Designing a nanobody against a DUF2185 domain-containing protein

The target is a DUF2185 domain-containing protein from Comamonadaceae.

Target sequence: MTWNFLQPRNLAVITTNRVVAGENEVLHVSHDEDDGGWQFLDGAAFAEADALVVGLGRMIDSDPTLAELADLPEGFVAKRRSKSDAWVRERRV

Starting nanobody, numbered sequentially along the chain: QVQLVESGGGLVQAGGSLRLSCAASGSILSIGAVGWYRQAPGKQRELVAAILYRGRMLYADSVKGRFTLSRDNAKNTVYLQMNSLKPEDTAVYYCNVDYDEPYWGQGTQVTVSS

Folding the sequences together gives this model.
């Protein structure tokens, strides 16, 4: 797989235990303006106790459909209703 | 080969302080996502603190203002300074490095007595 992100594979990103366990799909992605960080979330109610910090490359390897978000600008979020639906992008703040 | 060794745990009275250390052997510490997690008996392991991109730190709400995460690159070590400890902080604390797969230390026990 070609790596299309500007960020390196080892960038620390936020996800959840349920996403990593394969129980929930990534449905909400943000590229944060304040630190350049990324979040890969399932869109459900999110408790910080469920948070997990992993490498960006691990997220993309586990779900290659995330690779199309490589050009998501800082300050934007992408949302989809399911893994088979298209991403909808919008500016946050 | 990644090996992570936690240290600094122990028994402390409520209100006390402990400093946990996580030393990485080998060359992997700087290439992975680093965080501290804890697991109390009968509970799910939970994130306590993590190092994010550009030096930003993430803290769980339950420890925010009391715990401080830091890194000493010269010693290849990450620290968790735990102040104002409470009995509910009692847990085994784990250091984690995630790169292409997760690497966990053996854990260090922290026990806070009332």
């Amino acid at each position: 797989m070609t790596w299309n992100f500007l960020q390196p594979r080892n960038l620390a990103v936020i996800t959840t235990n349920r996403v990593v366990a394969g129980e929930n799909e990534v449905l909400h992605v943000s590229h944060d303006e304040d630190d350049g960080g990324w979040q890969f979330l399932d869109g459900a109610a999110f408790a910080e106790a469920d948070a997990l910090v992993v490498g960006l490359g691990r997220m993309i390897d586990s779900d290659p459909t995330l690779a199309e978000l490589a050009d998501l600008p800082e300050g934007f979020v992408a949302k989809r209703r399911s893994k088979s639906d298209a991403w909808v992008r919008e500016r946050r703040v | 080969q990644v090996q992570l060794v936690e240290s600094g745990g122990g028994l402390v009275q409520a209100g006390g302080s402990l400093r946990l250390s996580c030393a990485a052997s080998g060359s992997i510490l700087s290439i992975g996502a680093v965080g501290w997690y804890r697991q109390a008996p009968g509970k799910q392991r939970e994130l306590v603190a993590a190092i994010l991109y550009r030096g930003r730190m993430l803290y769980a709400d339950s420890v925010k203002g009391r715990f401080t995460l830091s890194r000493d690159n010269a010693k290849n070590t990450v620290y968790l300074q735990m102040n104002s400890l409470k009995p509910e902080d009692t847990a085994v604390y784990y250091c984690n490095v995630d790169y292409d797969e997760p690497y966990w230390g053996q854990g260090t026990q922290v026990t806070v007595s009332s």

All structures and binding outcomes here are computed, and none has been checked by experiment.

1. Problem: Binder Ala33, in CDR1, rests on target Ala12 and Val54. In CDR3, binder Asp98 touches target Val54, hydrogen-bonds to the Gly55 backbone and forms a salt bridge with Arg58, which binder Asp100 grazes. Is A33P+D98G+D100T bad news for predicted binding? Solution: Yes, it suffers badly, and no reliable pose emerges. Losing Asp98's polar contacts is a plausible cause, though the substitutions cannot be separated. The starting nanobody remains the parent sequence.

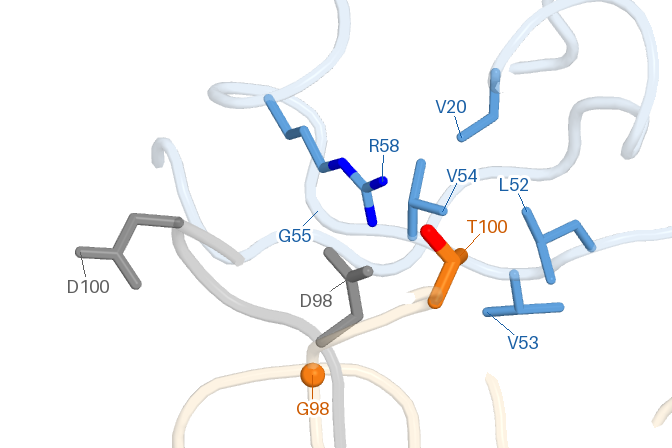
D98G and D100T overlaid on the parent's pose near target Val54, Gly55 and Arg58, with old side chains gray, new ones orange and target residues blue. In every panel, a dashed line is a polar contact in that particular model; the text goes by what most predictions agree on, which may be fewer bonds.

2. Problem: Binder Tyr53, in CDR2, leans on target Leu11. Could Y53G give a tighter predicted hold? Solution: Yes, a tighter hold. Glycine only brushes target Leu11 and Asp35, so new contacts don't explain the gain. Removing the ring may let CDR2 settle more comfortably between these target loops. Y53G joins the parent sequence.

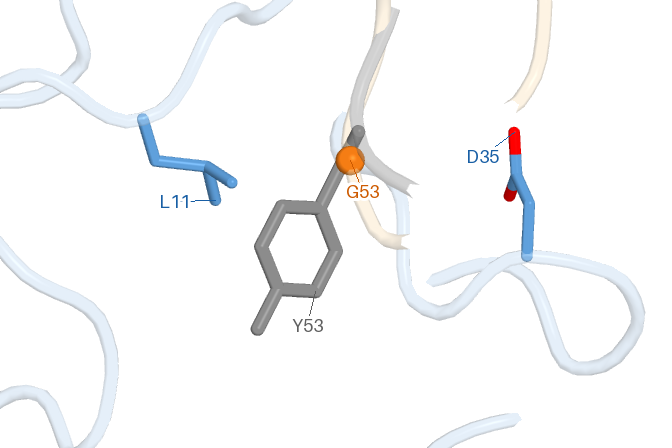
Y53G beside target Leu11 and Asp35.

3. Problem: Binder Ala33 sits against target Ala12, Val53 and Val54, while binder Asp98 links to target Gly55 and Arg58. In CDR2, binder Arg54 touches target Asp35 and pairs with Glu74. Does A33Y+R54G+D98F reduce predicted binding? Solution: Yes, sharply, leaving no trustworthy pose. Neither glycine nor phenylalanine can form a salt bridge, and tyrosine may crowd alanine's spot, so any of the three could be responsible. The parent stays.

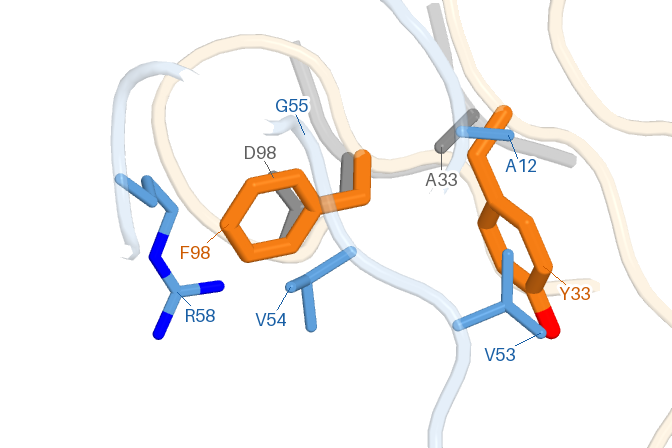
A33Y and D98F overlaid on the parent's pose near target Ala12, Val54 and Arg58.

4. Problem: Binder Leu52, in CDR2, lies against target Val53. Binder Gly53 skims target Leu11 and Asp35, and binder Asn96, in CDR3, skims target Val53. Does L52Y+G53A+N96T spell trouble for predicted binding? Solution: Yes, serious trouble, with no convincing placement on the target. Tyrosine may be too bulky for leucine's seat on the target strand, but that is not tested alone. The design is dropped.

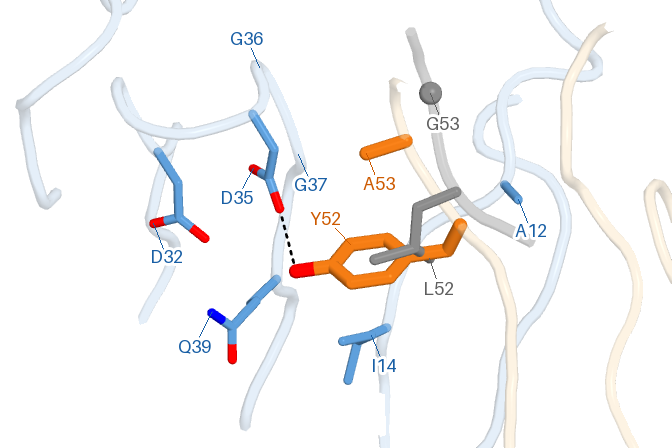
L52Y and G53A near target Ala12, Ile14 and Asp35.

5. Problem: Binder Ile51, in CDR2, lightly touches target Ala12 and Val53. Binder Tyr99, in CDR3, rests on target Asn10, and binder Asp100 grazes target Arg58. Could I51P+Y99D+D100Y tighten the modelled grip? Solution: No, it is far looser. Tyr100 gains a hydrogen bond to target Arg9, but Asp99 has no stable partner, and binder Ala33, Glu46 and Leu52 lose contacts. Proline may distort the start of CDR2, which would help explain such scattered losses. The parent is kept.

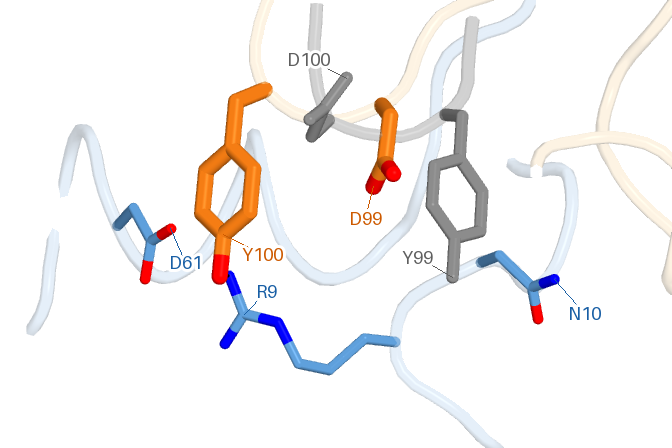
Y99D and D100Y near target Arg9 and Asn10.

6. Problem: Binder Pro102, in CDR3, sits against Arg58 on a target helix. Does P102L reduce predicted binding? Solution: No, binding holds about level. Leucine keeps the Arg58 contact, and the binder's framework Trp104 now meets target Leu52. Either nonpolar side chain seems to suit arginine's long hydrocarbon stem. Without a clear gain, the parent keeps proline.

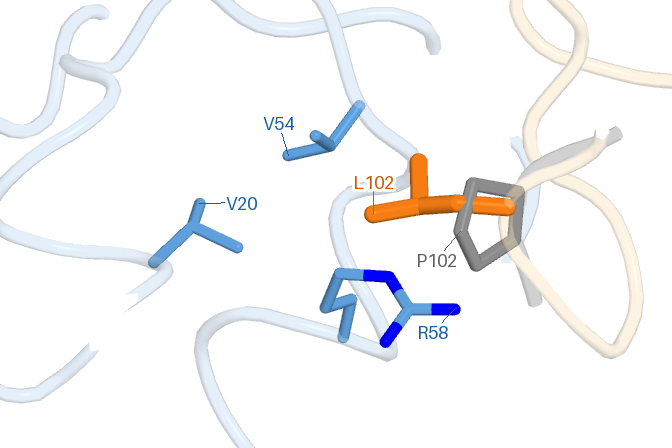
P102L near target Val20, Val54 and Arg58.

7. Problem: Binder Ala33 touches target Ala12, Val53 and Val54, binder Met57 in CDR2 has no lasting contact, and binder Pro102 meets target Arg58. Is A33P+M57I+P102L bad news for predicted binding? Solution: No, good news: it rises. Pro33 nestles against target Ala12, Val54 and Gly55, while Ile57 stays off the target. Leu102 keeps Arg58, binder Trp104 gains target Leu52, and binder Leu47 loses target Val53. Since P102L alone is neutral, proline's compact fit is an appealing explanation, but Ile57 or the combination could matter. All three enter the parent sequence.

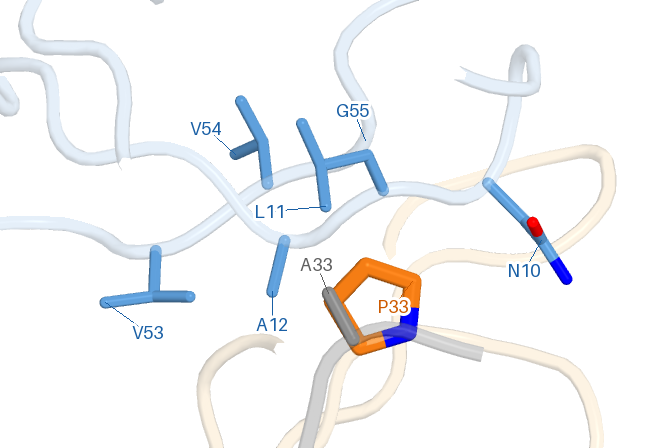
A33P among target Ala12, Val54 and Gly55.

8. Problem: Binder Gly53 brushes target Leu11, binder Asn96 brushes target Leu52 and Val53, and binder Asp98 bonds to target Gly55 and Arg58. Could G53Q+N96S+D98L give a tighter predicted hold? Solution: No, a much looser one. Gln53 hydrogen-bonds to the target's Ala12 backbone, and Ser96 falls out of contact. Leu98 touches target Ala12, Val54 and Gly55 without aspartate's polar links, while binder Pro33 loses target Val54 and Gly55. The binder appears to shift, and its new contacts apparently cannot compensate. The parent stands.

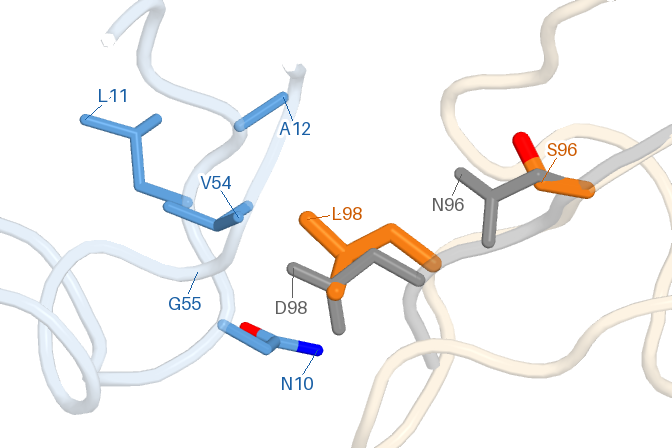
D98L and N96S near target Ala12, Val54 and Gly55, with the old binder overlaid on the new pose.

9. Problem: Binder Pro33 fits against target Ala12, Val54 and Gly55. Binder Arg54 hydrogen-bonds to the target's Asp35 backbone and pairs with Glu74, while binder Asp98 pairs with target Arg58. Does P33L+R54Y+D98V weaken predicted binding? Solution: Yes, severely, and no dependable pose is found. As in design 3, position 33 grows while both charged partners disappear, so crowding and lost salt bridges are both possible causes. Nothing carries forward.

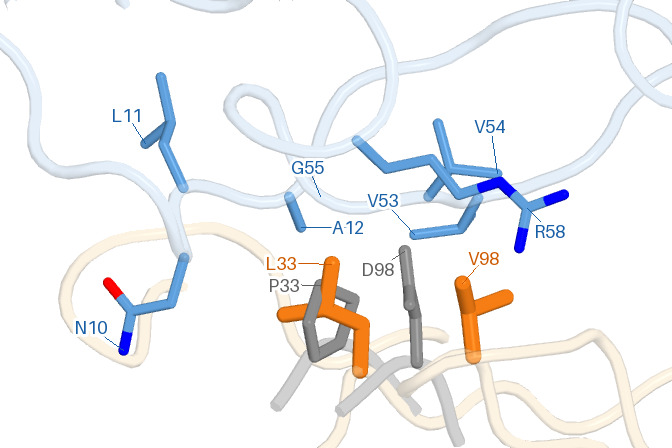
P33L and D98V near target Ala12, Val54, Gly55 and Arg58.

10. Problem: Binder Gly53 skims target Leu11, binder Tyr59 in CDR2 skims target Glu48, and binder Leu102 lies on target Arg58. Is G53E+Y59V+L102I a setback for predicted binding? Solution: Yes, it declines. Glu53 leans on Leu11, Ile102 keeps Arg58, and Val59 makes no lasting contact. Binder Leu52 loses target Ile14, and binder Arg54 no longer rests against target Asp35, suggesting that glutamate, or the change at 59, nudges CDR2 out of place. The parent is unchanged.

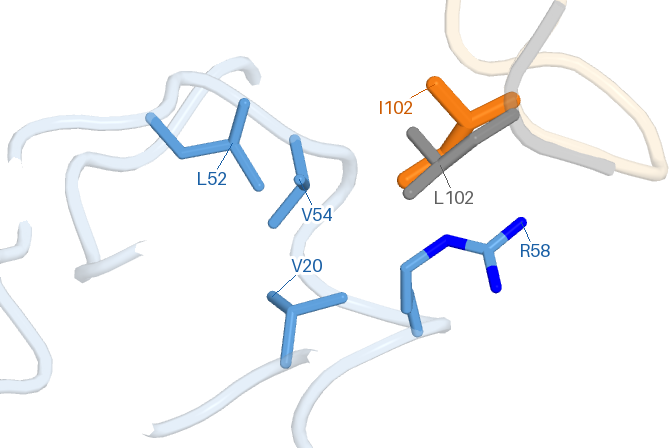
L102I near target Val20, Leu52, Val54 and Arg58.

11. Problem: Binder Pro33 makes nonpolar contact with target Ala12, Val54 and Gly55. Could P33S strengthen the modelled hold? Solution: No, it loosens. Serine still touches Ala12 and Val54, and even hydrogen-bonds to the target backbone at Asn10, Val54 and Gly55. Those bonds may not repay the cost of stripping water from a hydroxyl, and proline's rigidity may also steady CDR1. Proline stays.

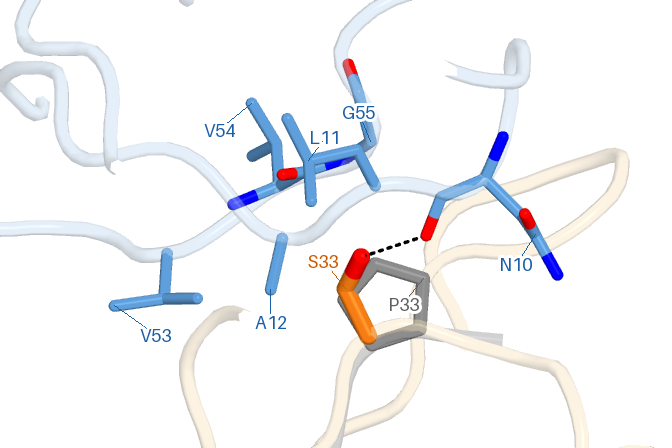
P33S near target Asn10, Ala12, Val54 and Gly55.

12. Problem: Binder Arg54 engages target Asp35 and Glu74. In CDR3, binder Glu101 grazes target Arg58 and binder Leu102 rests on it. Does R54L+E101D+L102E reduce predicted binding? Solution: Yes, greatly. Leu54 only brushes Asp35, with no hydrogen bond or salt bridge. Neither Asp101 nor Glu102 pairs with Arg58, and binder Trp104 loses target Leu52. The design probably pays for giving up both charge pairing and nonpolar contact, and it is set aside.

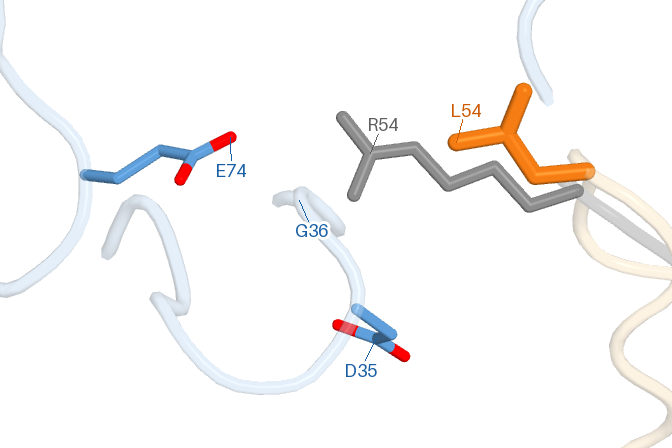
R54L near target Asp35, Gly36 and Glu74.

13. Problem: Binder Gly53 lightly touches target Leu11, while binder Asp100 grazes target Arg58 and binder Leu102 leans on it. Is G53S+D100E+L102P bad news for predicted binding? Solution: No, it's neutral news. Ser53 hydrogen-bonds to the target's Asp35 backbone, Glu100 still grazes Arg58, and Pro102 rests on it. Binder Tyr99 gains target Asn10 as binder Trp104 loses target Leu52. A small residue at 53 seems tolerable in this combination, but the parent is retained.

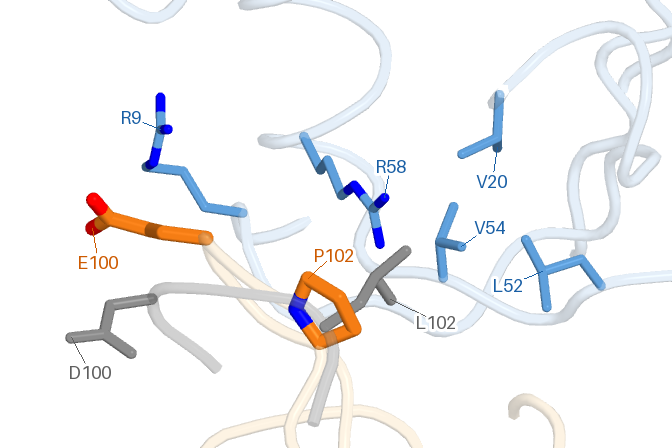
D100E and L102P near target Arg9, Val54 and Arg58.

14. Problem: Binder Asn96 just reaches target Leu52 and Val53. Could N96F give a tighter predicted hold? Solution: No, a far looser one. The ring does meet target Val53, as binder Pro33 now does. However, binder Leu52 loses target Ile14, and binder Arg54 stops resting against target Asp35. Phenylalanine may act as a wedge that tilts CDR2 away. Asparagine stays.

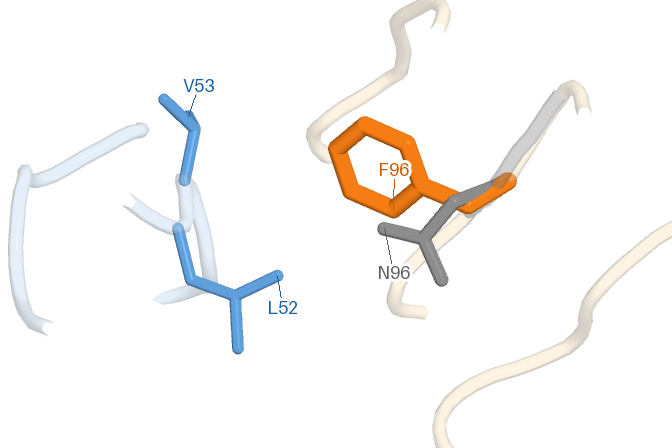
N96F beside target Leu52 and Val53.

15. Problem: Binder Arg54 bonds to target Asp35 and Glu74, binder Asp98 bonds to target Gly55 and Arg58, and binder Glu101 grazes that arginine. Does R54E+D98E+E101Q lower predicted binding? Solution: Yes, steeply. Glu98 preserves aspartate's contacts, and Gln101 still grazes Arg58. Glu54, however, loses the salt bridge and puts a negative charge beside target Asp35. That repulsion is the likeliest cause, though it is not isolated. The parent stays.

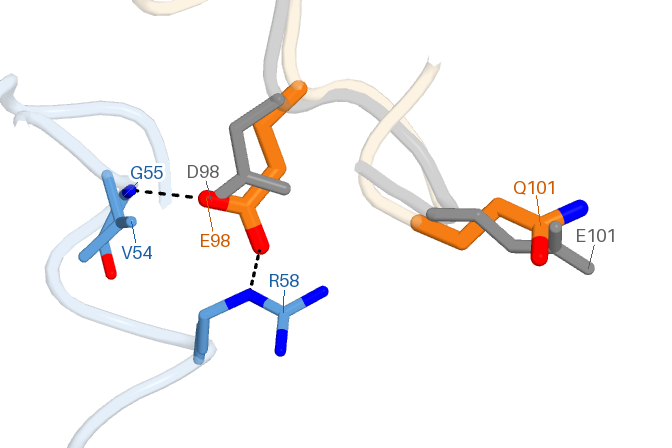
D98E and E101Q near target Val54, Gly55 and Arg58.

16. Problem: Binder Ala50, in CDR2, sits against target Val53. Does A50Y spell trouble for predicted binding? Solution: Yes, it suffers badly. Tyrosine reaches target Ile14 and Val53, and binder Leu47 gains Val53, but binder Leu52 and Leu58 lose target Val53 and Ile14, respectively. The ring seems to displace neighbors that already cover this hydrophobic patch well. Alanine is kept.

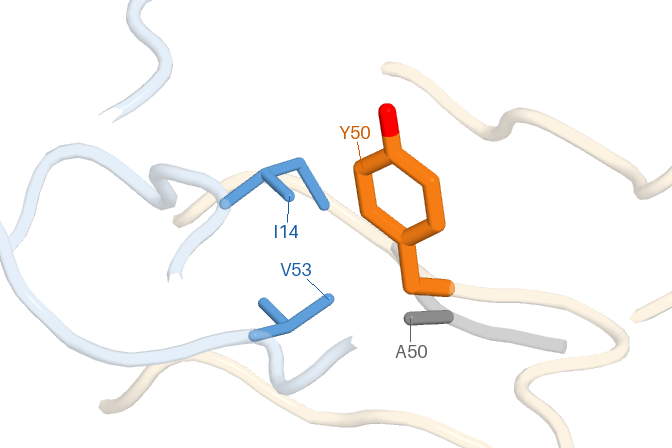
A50Y beside target Ile14 and Val53.

17. Problem: Binder Pro33 rests on target Ala12, Val54 and Gly55, binder Gly53 skims target Leu11, and binder Ile57 has no regular partner. Could P33D+G53R+I57M tighten the modelled grip? Solution: No, it is far looser, with no credible pose. Aspartate would bury a charge against a nonpolar surface, and arginine may crowd CDR2, though neither effect is tested separately. The design is discarded.

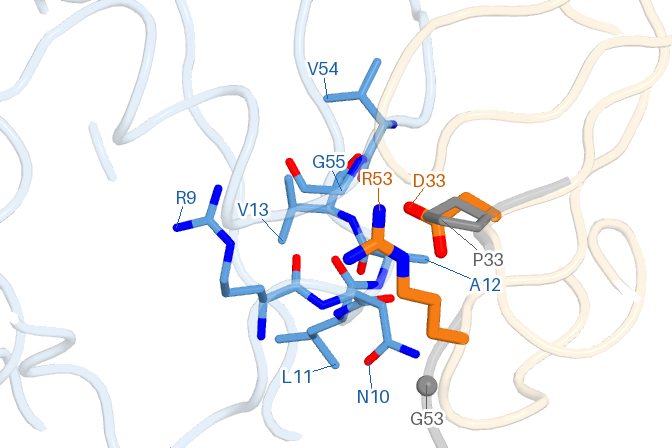
P33D and G53R overlaid on the parent's pose near target Leu11, Ala12 and Val54.

18. Problem: Binder Pro33 touches target Ala12, Val54 and Gly55, binder Arg54 engages target Asp35 and Glu74, and binder Leu102 meets target Arg58. Does P33D+R54K+L102T reduce predicted binding? Solution: Yes, heavily, and the binder's placement is uncertain. Aspartate at 33, shared with design 17, is again a suspect. Lysine keeps the positive charge but may not match arginine's hydrogen bonding, and threonine offers less nonpolar surface. The parent stands.

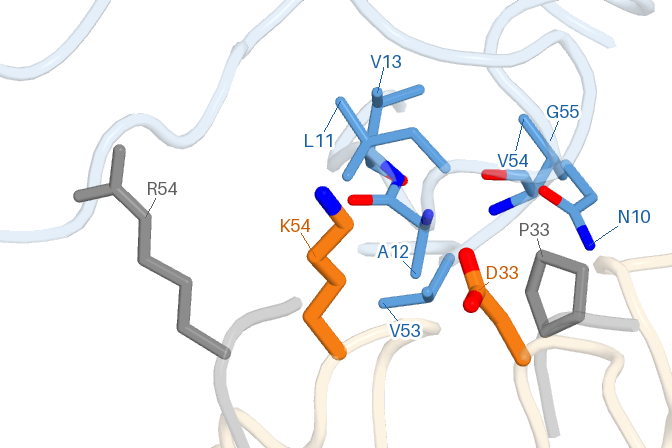
P33D and R54K overlaid on the parent's pose near target Asn10, Ala12, Val54 and Gly55.

The best is design 7, which carries A33P+Y53G+M57I+P102L relative to the start. It has a confidently modelled interface and far better predicted binding than the starting nanobody.

Final sequence: QVQLVESGGGLVQAGGSLRLSCAASGSILSIGPVGWYRQAPGKQRELVAAILGRGRILYADSVKGRFTLSRDNAKNTVYLQMNSLKPEDTAVYYCNVDYDELYWGQGTQVTVSS

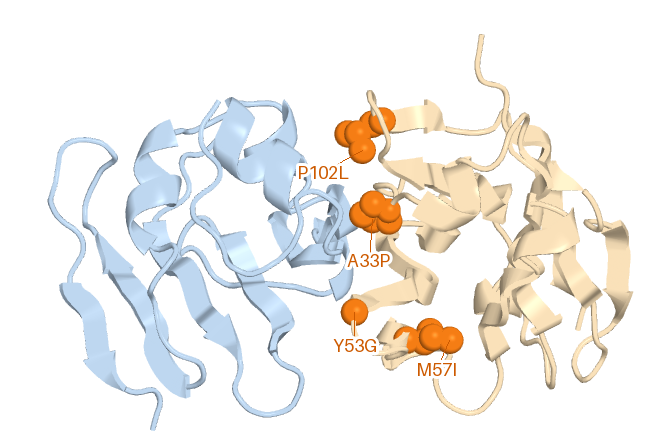
The final complex, with the target pale blue, the binder pale orange and the side chains that differ from the start as orange spheres.

So what does this target want? The predictions favor a close, nonpolar fit over its strands. Binder Pro33 covers target Ala12, Val54 and Gly55, while binder Ala50, Leu52 and Leu58 cover target Ile14 and Val53. The framework helps too: binder Tyr37 hydrogen-bonds to the target's Val53 backbone and joins binder Trp104 against target Leu52.

Around that patch, the predictions favor complementary charges: binder Arg54 and Arg56 facing target Glu74 and Asp35, and binder Asp98 facing target Arg58 and the Gly55 backbone. Every design that replaces Arg54 or Asp98 fares far worse, although each includes other substitutions. Binder position 53 does well with glycine and appears to tolerate serine, while position 102 accepts leucine or proline.

The predictions argue against aromatic bulk at binder positions 50 and 96, polar residues at 33 and, less directly, large side chains at 53 or a negative charge at 54. On this surface, an added contact tends to be a poor trade when it disturbs the neighboring ones.